Interviewer: What surface does this nanobody cover?

Designer: A helical face and the neighbouring strand and loops of an endonuclease from Reichenbachiella sp. 5M10. The structures and outcomes here are all computed, and would need experiments to confirm them.

Interviewer: Residues are numbered sequentially along each chain, without an antibody scheme.

The target is: MTLGYRILARNYRYKRAEIDMIVSTEDLLLFVEVKYRKSERYGHPEAFVSPNQQSLILSAAAHYLEETRWPKAIRFDVFSVNAENKITHFEDAFH

The starting binder is: DVQLQASGGGSVQAGGSLRLSCVASQNIYNFYILGWYRQVPGSQRERVALILAGKTTYAGSVEGRFTISRDNAKNSIYLQMNNLKPEDSAVYYCRAWGRSAYWGQGTQVTVSS

Modelled complex:
């Protein structure tokens, strides 16, 4: 909400997968993973989300898209939160 | 307005094969989610097969008989359908989600016993 996004779901579950947040603008639907870290040495998004977890998240996202019939673009983002509650936003993290 | 146009449908005897294709009207790269869906009149569309970041999944009713694939150079996705059954008769649609969402008209598949 606070970054110009509308929050559509939290902790969305499908089978064995969970998406931490689903948010949108008028033209973009975002599937968001939130990761908490104490180390800042791993800055790349692929270090936060394993290939298996990505596959599960994509499966849950497909289910959400089918249910809502979302007609526009999508993106998968990661929010990294450090011990001081500082947020780093990694856009398009699954690419 | 980018669309996917499904083609390759037709009539076939049970046990036969068909290969469906969808070609995007613009160059497309790096889809997150690619899929084939089908619909019988009076029913909701049902998922047939998906590609999710290079992994494939299938509806139980088509597993072992259908294969989904993609060719990024041709902006195309495909569905190879083998050992077709009358219950596979439907209009088949393709869909893609990524930096754009693509959806279009389907192609009729009719399987006679």

In CDR3, the binder's Gly98 hydrogen bonds to target Ile74, backbone to backbone. After G98S, how well does it bind?

Designer: Probably far less well, with no reliable pose predicted. Such close backbone pairing may leave no room for a side chain.

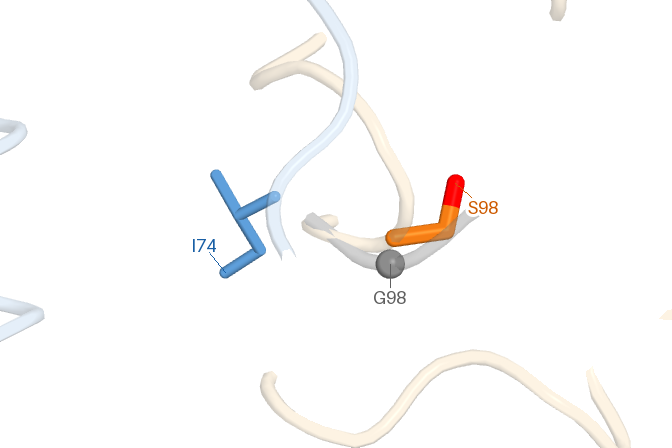
G98S beside target Ile74, overlaid on the earlier pose, with the old side chain gray, the new one orange and the target blue. Throughout, dashed lines are the polar contacts of just the one model drawn; some don't hold up in repeat predictions, and the text doesn't count them.

Interviewer: The binder's Arg99 grazes target Ala73 and Asp92. Is R99K predicted to be an improvement?

Designer: No, a large step backward, and the binder's placement becomes uncertain. Lysine keeps the charge, and those faint contacts don't explain the loss.

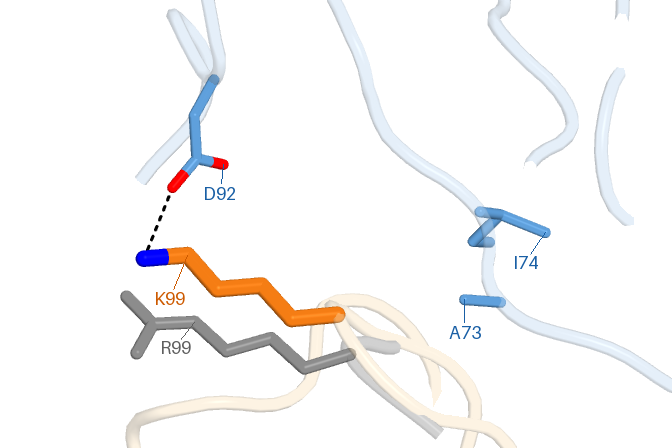
R99K with target Ala73, Ile74 and Asp92.

Interviewer: Ile33 in CDR1 rests against target Ala61 and Ala62. Would I33E bind better or worse?

Designer: Much worse, by prediction, with no convincing complex. Burying a charge against that nonpolar patch of helix is probably costly.

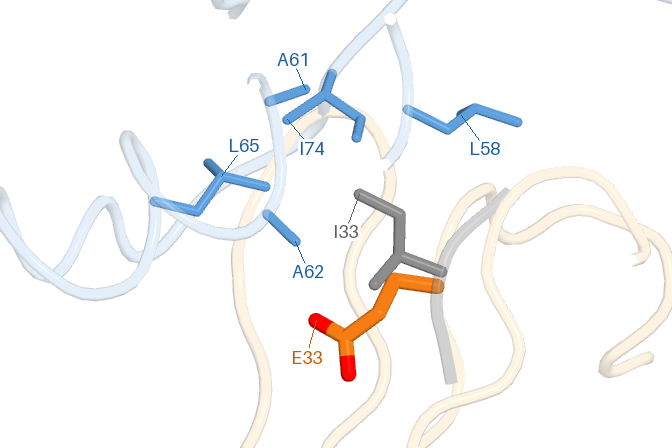
I33E overlaid on the earlier pose, with target Leu58, Ala61, Ala62, Leu65 and Ile74.

Interviewer: Leu52 in CDR2 lies against target Leu58 and Ser59, while binder Gly98 pairs with the strand. Tell me if L52W with G98Y compromises binding.

Designer: Yes, predicted binding suffers badly, and no clear pose emerges. Either aromatic ring could crowd the interface, but their effects can't be separated.

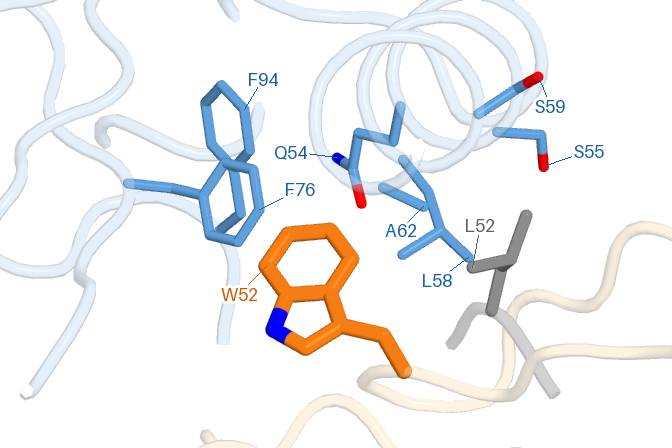
L52W with target Gln54, Ser55, Leu58, Ser59, Ala62, Phe76 and Phe94.

Interviewer: Trp97 in CDR3 contacts target Leu65 and Ile74 and hydrogen bonds to the backbone of Trp70. How well does W97V bind?

Designer: Probably far less well, and it finds no dependable placement. Valine can't supply that hydrogen bond and is likely too small to cover the hydrophobic patch.

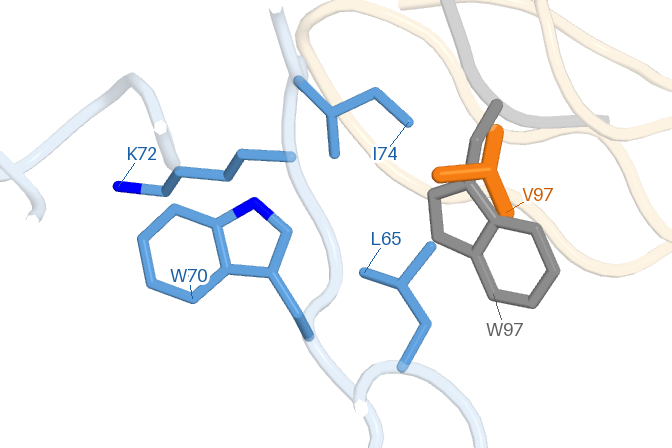
W97V overlaid on the earlier pose, with target Leu65, Trp70, Lys72 and Ile74.

Interviewer: Ser100 in CDR3 brushes target Ala73. Is S100G predicted to improve on the starting design?

Designer: Yes, an improvement, and it becomes the working design. Gly100 lightly touches target Lys72 and Ala73. Binder Gln44 gains a hydrogen bond to target Arg69, while binder Trp97 loses its bond to target Trp70. Glycine may let the loop turn more comfortably.

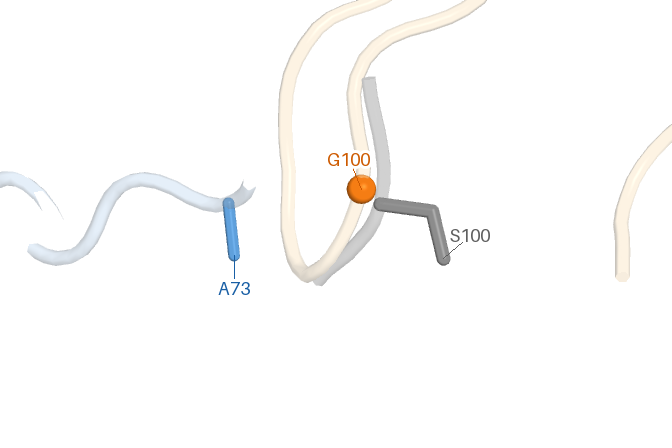
S100G beside target Ala73.

Interviewer: Asn30 in CDR1 has no steady contact, and binder Gly100 has only those light ones. Would N30Q with G100L bind better or worse than the working design?

Designer: Far worse, the prediction says, with no trustworthy pose. Leucine may hinder the turn, though the CDR1 replacement could contribute.

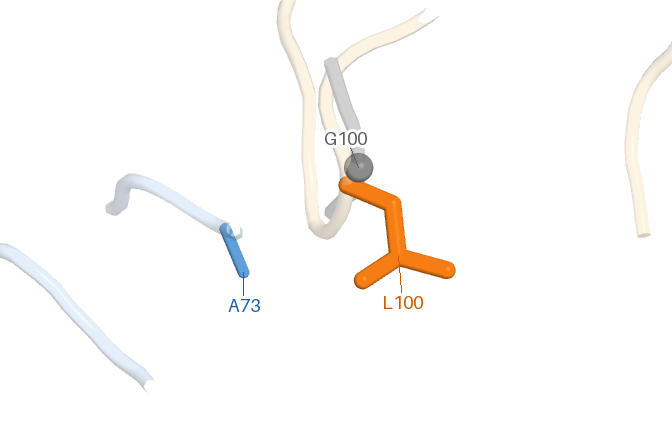
G100L beside target Ala73.

Interviewer: Lys55 in CDR2 hydrogen bonds to target Asn52 and leans on Ser55, and Ala101 in CDR3 meets target Lys72. Does K55R with A101P compromise binding?

Designer: Yes, severely in the model. Arg55 keeps target Ser55 but loses the hydrogen bond, and Pro101 only skims target Pro71, Lys72 and Ala73. The bond from binder Gln44 also goes. Arginine may fit poorly, or proline may constrain the loop.

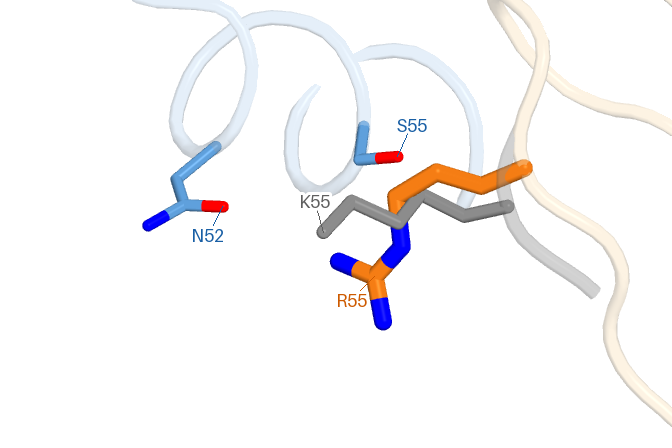
K55R with target Asn52 and Ser55.

Interviewer: Tyr32 in CDR1 sits against target Ile74, Arg75, Phe76 and Phe94 and hydrogen bonds to Asp92. After Y32Q, how well does the design bind?

Designer: Probably about as well as before, so the working design stays. Gln32 still touches target Ile74 and Phe76 and bonds to Asp92, which suggests the ring is dispensable.

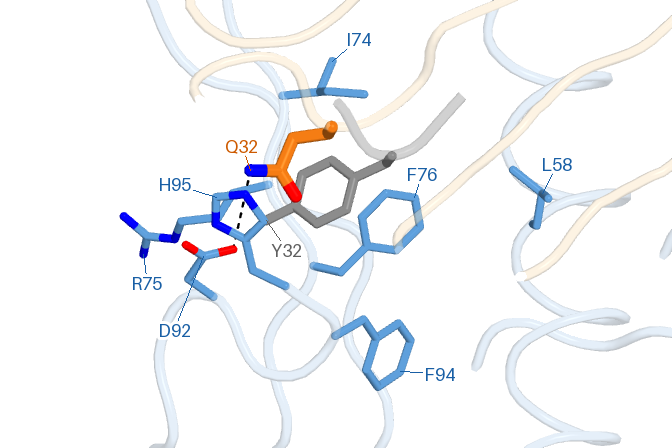
Y32Q with target Leu58, Ile74, Arg75, Phe76, Asp92, Phe94 and His95.

Interviewer: Now Y32Q comes with G54D, at a CDR2 glycine with no steady contact. Is the pair predicted to be an improvement?

Designer: Yes, and both replacements are carried forward. Here Gln32 contacts target Phe76 and hydrogen bonds to His95. Since Y32Q alone is neutral, Asp54 seems to matter, by itself or together with Gln32. It makes no lasting contact, so the reason is unclear.

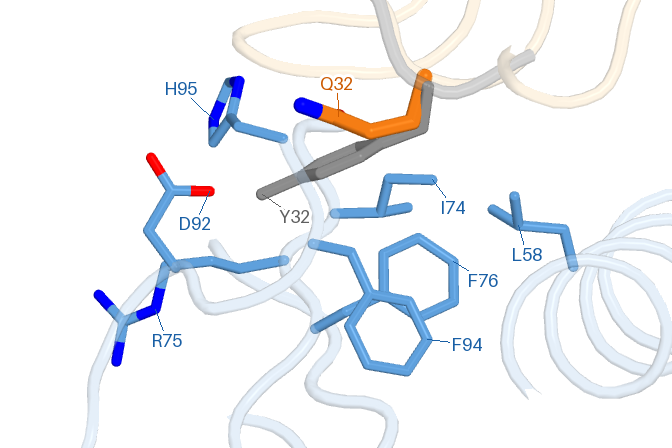
Y32Q in the paired design, with target Leu58, Ile74, Arg75, Phe76, Asp92, Phe94 and His95.

Interviewer: Binder Gly100 still grazes target Lys72 and Ala73. Would G100Q bind better or worse?

Designer: It is expected to bind far worse, and no settled pose appears. Even a polar side chain does poorly, consistent with a turn that prefers glycine.

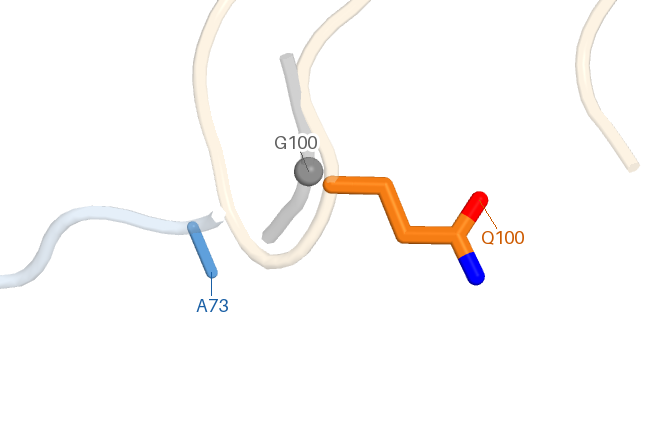
G100Q beside target Ala73.

Interviewer: In CDR2, Leu50 brushes target Ala62 and Glu66, and the binder's Ala53 brushes target Leu58. Tell me if L50D with A53V compromises binding.

Designer: Yes, predicted binding falls sharply, leaving the pose unresolved. Aspartate might repel target Glu66, or valine might crowd the loop, but neither is isolated.

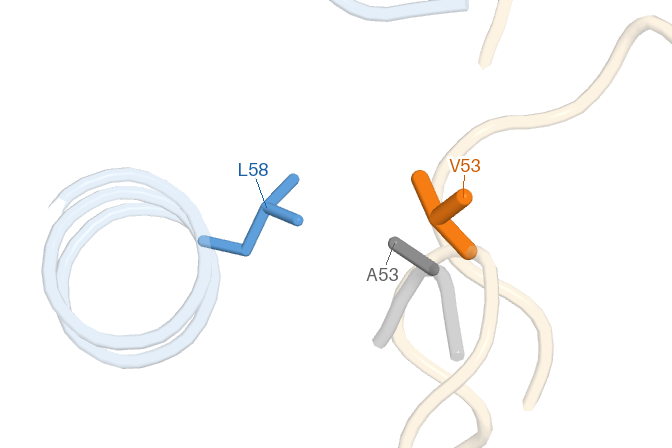
A53V beside target Leu58.

Interviewer: How well does the design bind after G100W, at the glycine that skims target Lys72 and Ala73?

Designer: Probably far less well. Trp100 finds no steady contact and the binder shifts. Its Gln32 gains target Leu58, but its Gln44 loses the bond to target Arg69, and its framework Arg47 loses a salt bridge to target Glu66. The bulk may reshape the loop, with consequences across the interface.

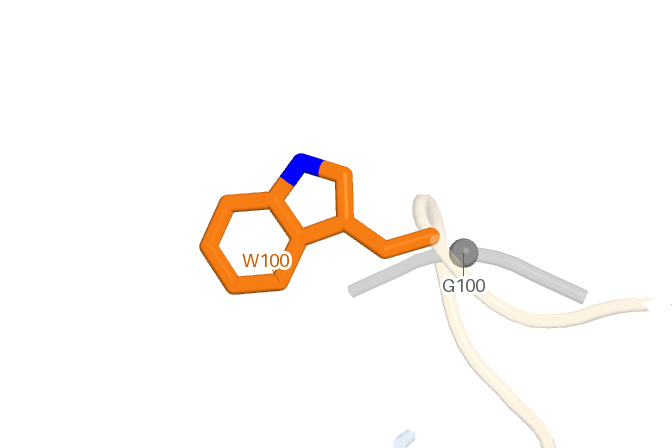
G100W with the old binder overlaid on the new pose and no target residue near enough to draw.

Interviewer: Binder Ile33 now contacts target Leu58 and Ala62, and binder Lys55 still meets target Asn52 and Ser55. Is I33W with K55N a predicted improvement?

Designer: No, a large step backward. Trp33 reaches target Leu58, Ala61, Ala62 and Ile74, and binder Asn55 hydrogen bonds to target Gln54. Some other contacts form, but the binder's Gln32, Gln44 and Leu52 lose target Phe76, Arg69 and Ser59, respectively. The large ring may displace its neighbours, though either replacement could be responsible.

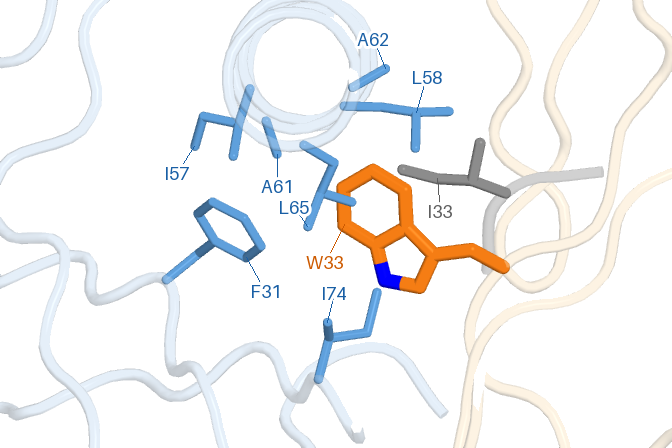
I33W with the target's Phe31, Ile57, Leu58, Ala61, Ala62, Leu65 and Ile74.

Interviewer: Binder Arg99 now just grazes target Ala73. Would R99S bind better or worse?

Designer: Neither; it is predicted to be about the same, and arginine stays. Serine keeps that light touch. Positive charge seems unnecessary here, which leaves the earlier lysine result unexplained.

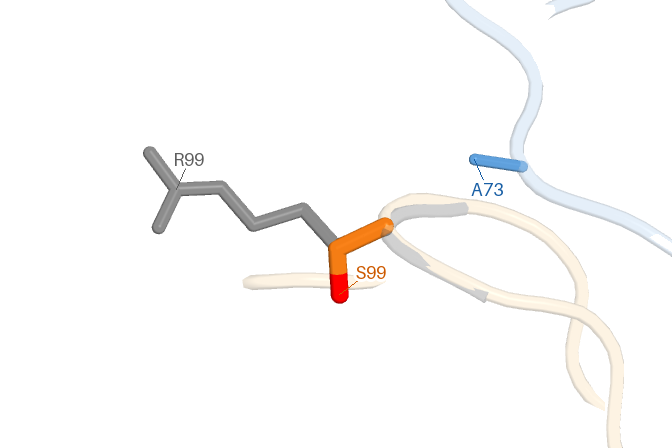
R99S beside target Ala73.

Interviewer: Binder Leu52 still rests on target Leu58 and Ser59. Does L52K compromise binding?

Designer: It doesn't; it strengthens predicted binding and joins the working design. The pose shifts, and Lys52 lies against target Leu58, Phe76 and Phe94. The binder's Gln32 and Ile33 both gain target Ile74, and Gln32 bonds to target Asp92. Its Ile33, Gln44 and Ala101 lose contacts with target Ala62, Arg69 and Lys72, respectively. Lysine's long, flexible chain may reach the aromatic patch, where its charge could interact favorably with the rings.

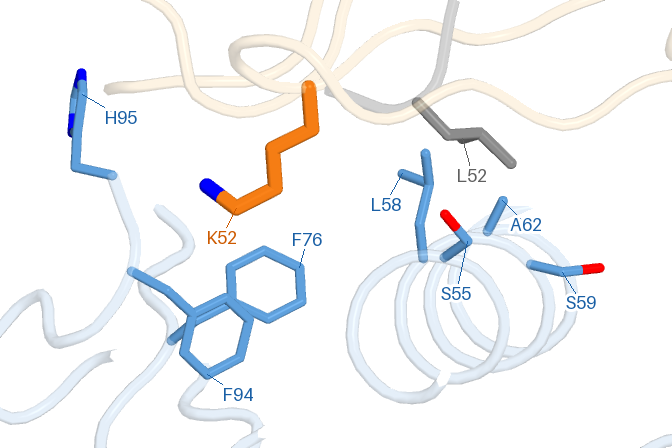
L52K with target Ser55, Leu58, Ser59, Ala62, Phe76, Phe94 and His95.

Interviewer: In this pose, binder Lys55 leans on target Pro51 and Gln54. After K55G, how well does the design bind?

Designer: Probably far less well, with no credible placement. Glycine removes the side chain that meets the start of the helix and may also loosen CDR2.

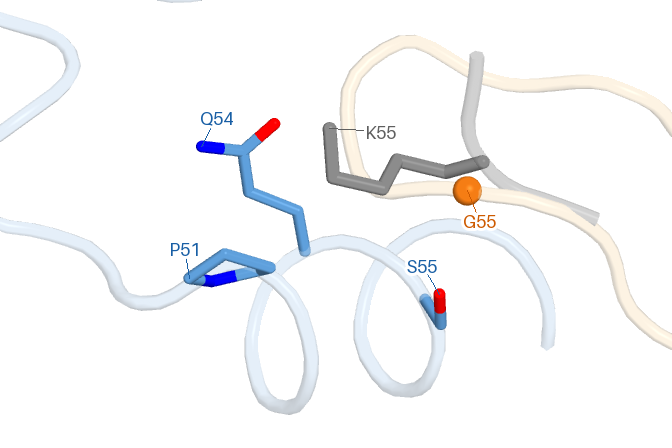
K55G overlaid on the earlier pose, with target Pro51, Gln54 and Ser55.

Interviewer: Binder Gly98 retains its backbone bond to target Ile74. Is G98H predicted to be an improvement?

Designer: No, a major step backward, without a reliable pose. As with serine and tyrosine, a side chain here probably obstructs the backbone pairing.

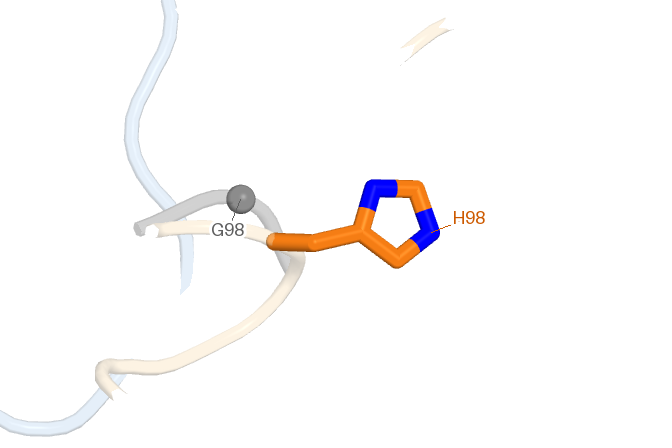
G98H overlaid on the earlier pose, with no target residue near enough to draw.

Interviewer: The binder's Phe31, in CDR1, lightly touches target His95. Would F31L bind better or worse?

Designer: About the same in the model, so phenylalanine stays. Leucine keeps that touch, although the binder's Tyr29 and Gln32 lose packing against target His95 and Phe76, and its Arg47 loses a hydrogen bond to target Ser59. This position seems peripheral.

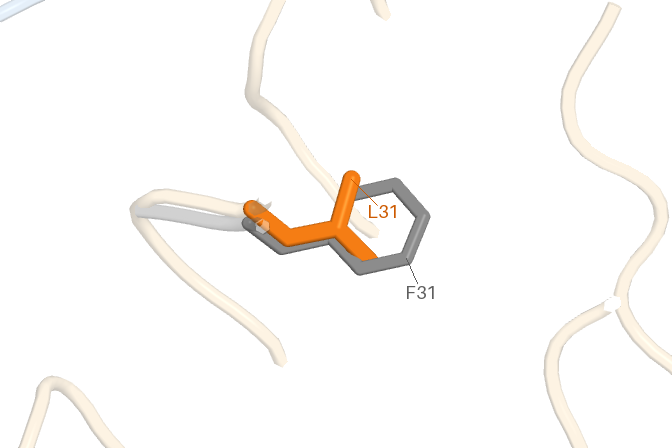
F31L, with no target residue near enough to draw.

Interviewer: Which design is best overall?

Designer: The one carrying Y32Q, L52K, G54D and S100G. It is predicted to bind far better than the start, with a confidently modelled interface.

Its sequence is: DVQLQASGGGSVQAGGSLRLSCVASQNIYNFQILGWYRQVPGSQRERVALIKADKTTYAGSVEGRFTISRDNAKNSIYLQMNNLKPEDSAVYYCRAWGRGAYWGQGTQVTVSS

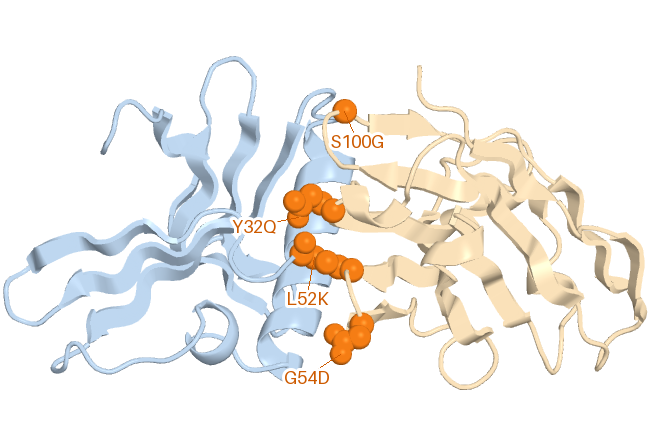
The whole final complex, with the target pale blue, the binder pale orange and side chains that differ from the start as orange spheres.

Interviewer: What does this target want from a binder?

Designer: The predictions favor covering its hydrophobic patch: binder Ile33 against target Leu58, Ile74 and Phe76, binder Trp97 against target Leu65 and Ile74, and a long lysine at binder position 52 reaching target Phe76 and Phe94. In CDR3 they favor glycine at 98, for backbone pairing with the strand, and at 100, probably for the turn.

Around that core, the binder's framework Tyr37 and Arg47 give target Glu66 a hydrogen bond and a salt bridge, and its Gln32 bonds to target Asp92 and His95. Its Lys55 meets target Pro51 and Gln54, and its Ala101 pairs backbones with target Pro71. Binder Asp54 is favored alongside Gln32, for no evident reason.

On the binder, the predictions argue against side chains at 98 or 100, a negative charge at 33, and cutting Trp97 down to valine or Lys55 to glycine. Even a conservative replacement, such as lysine for Arg99, can be costly.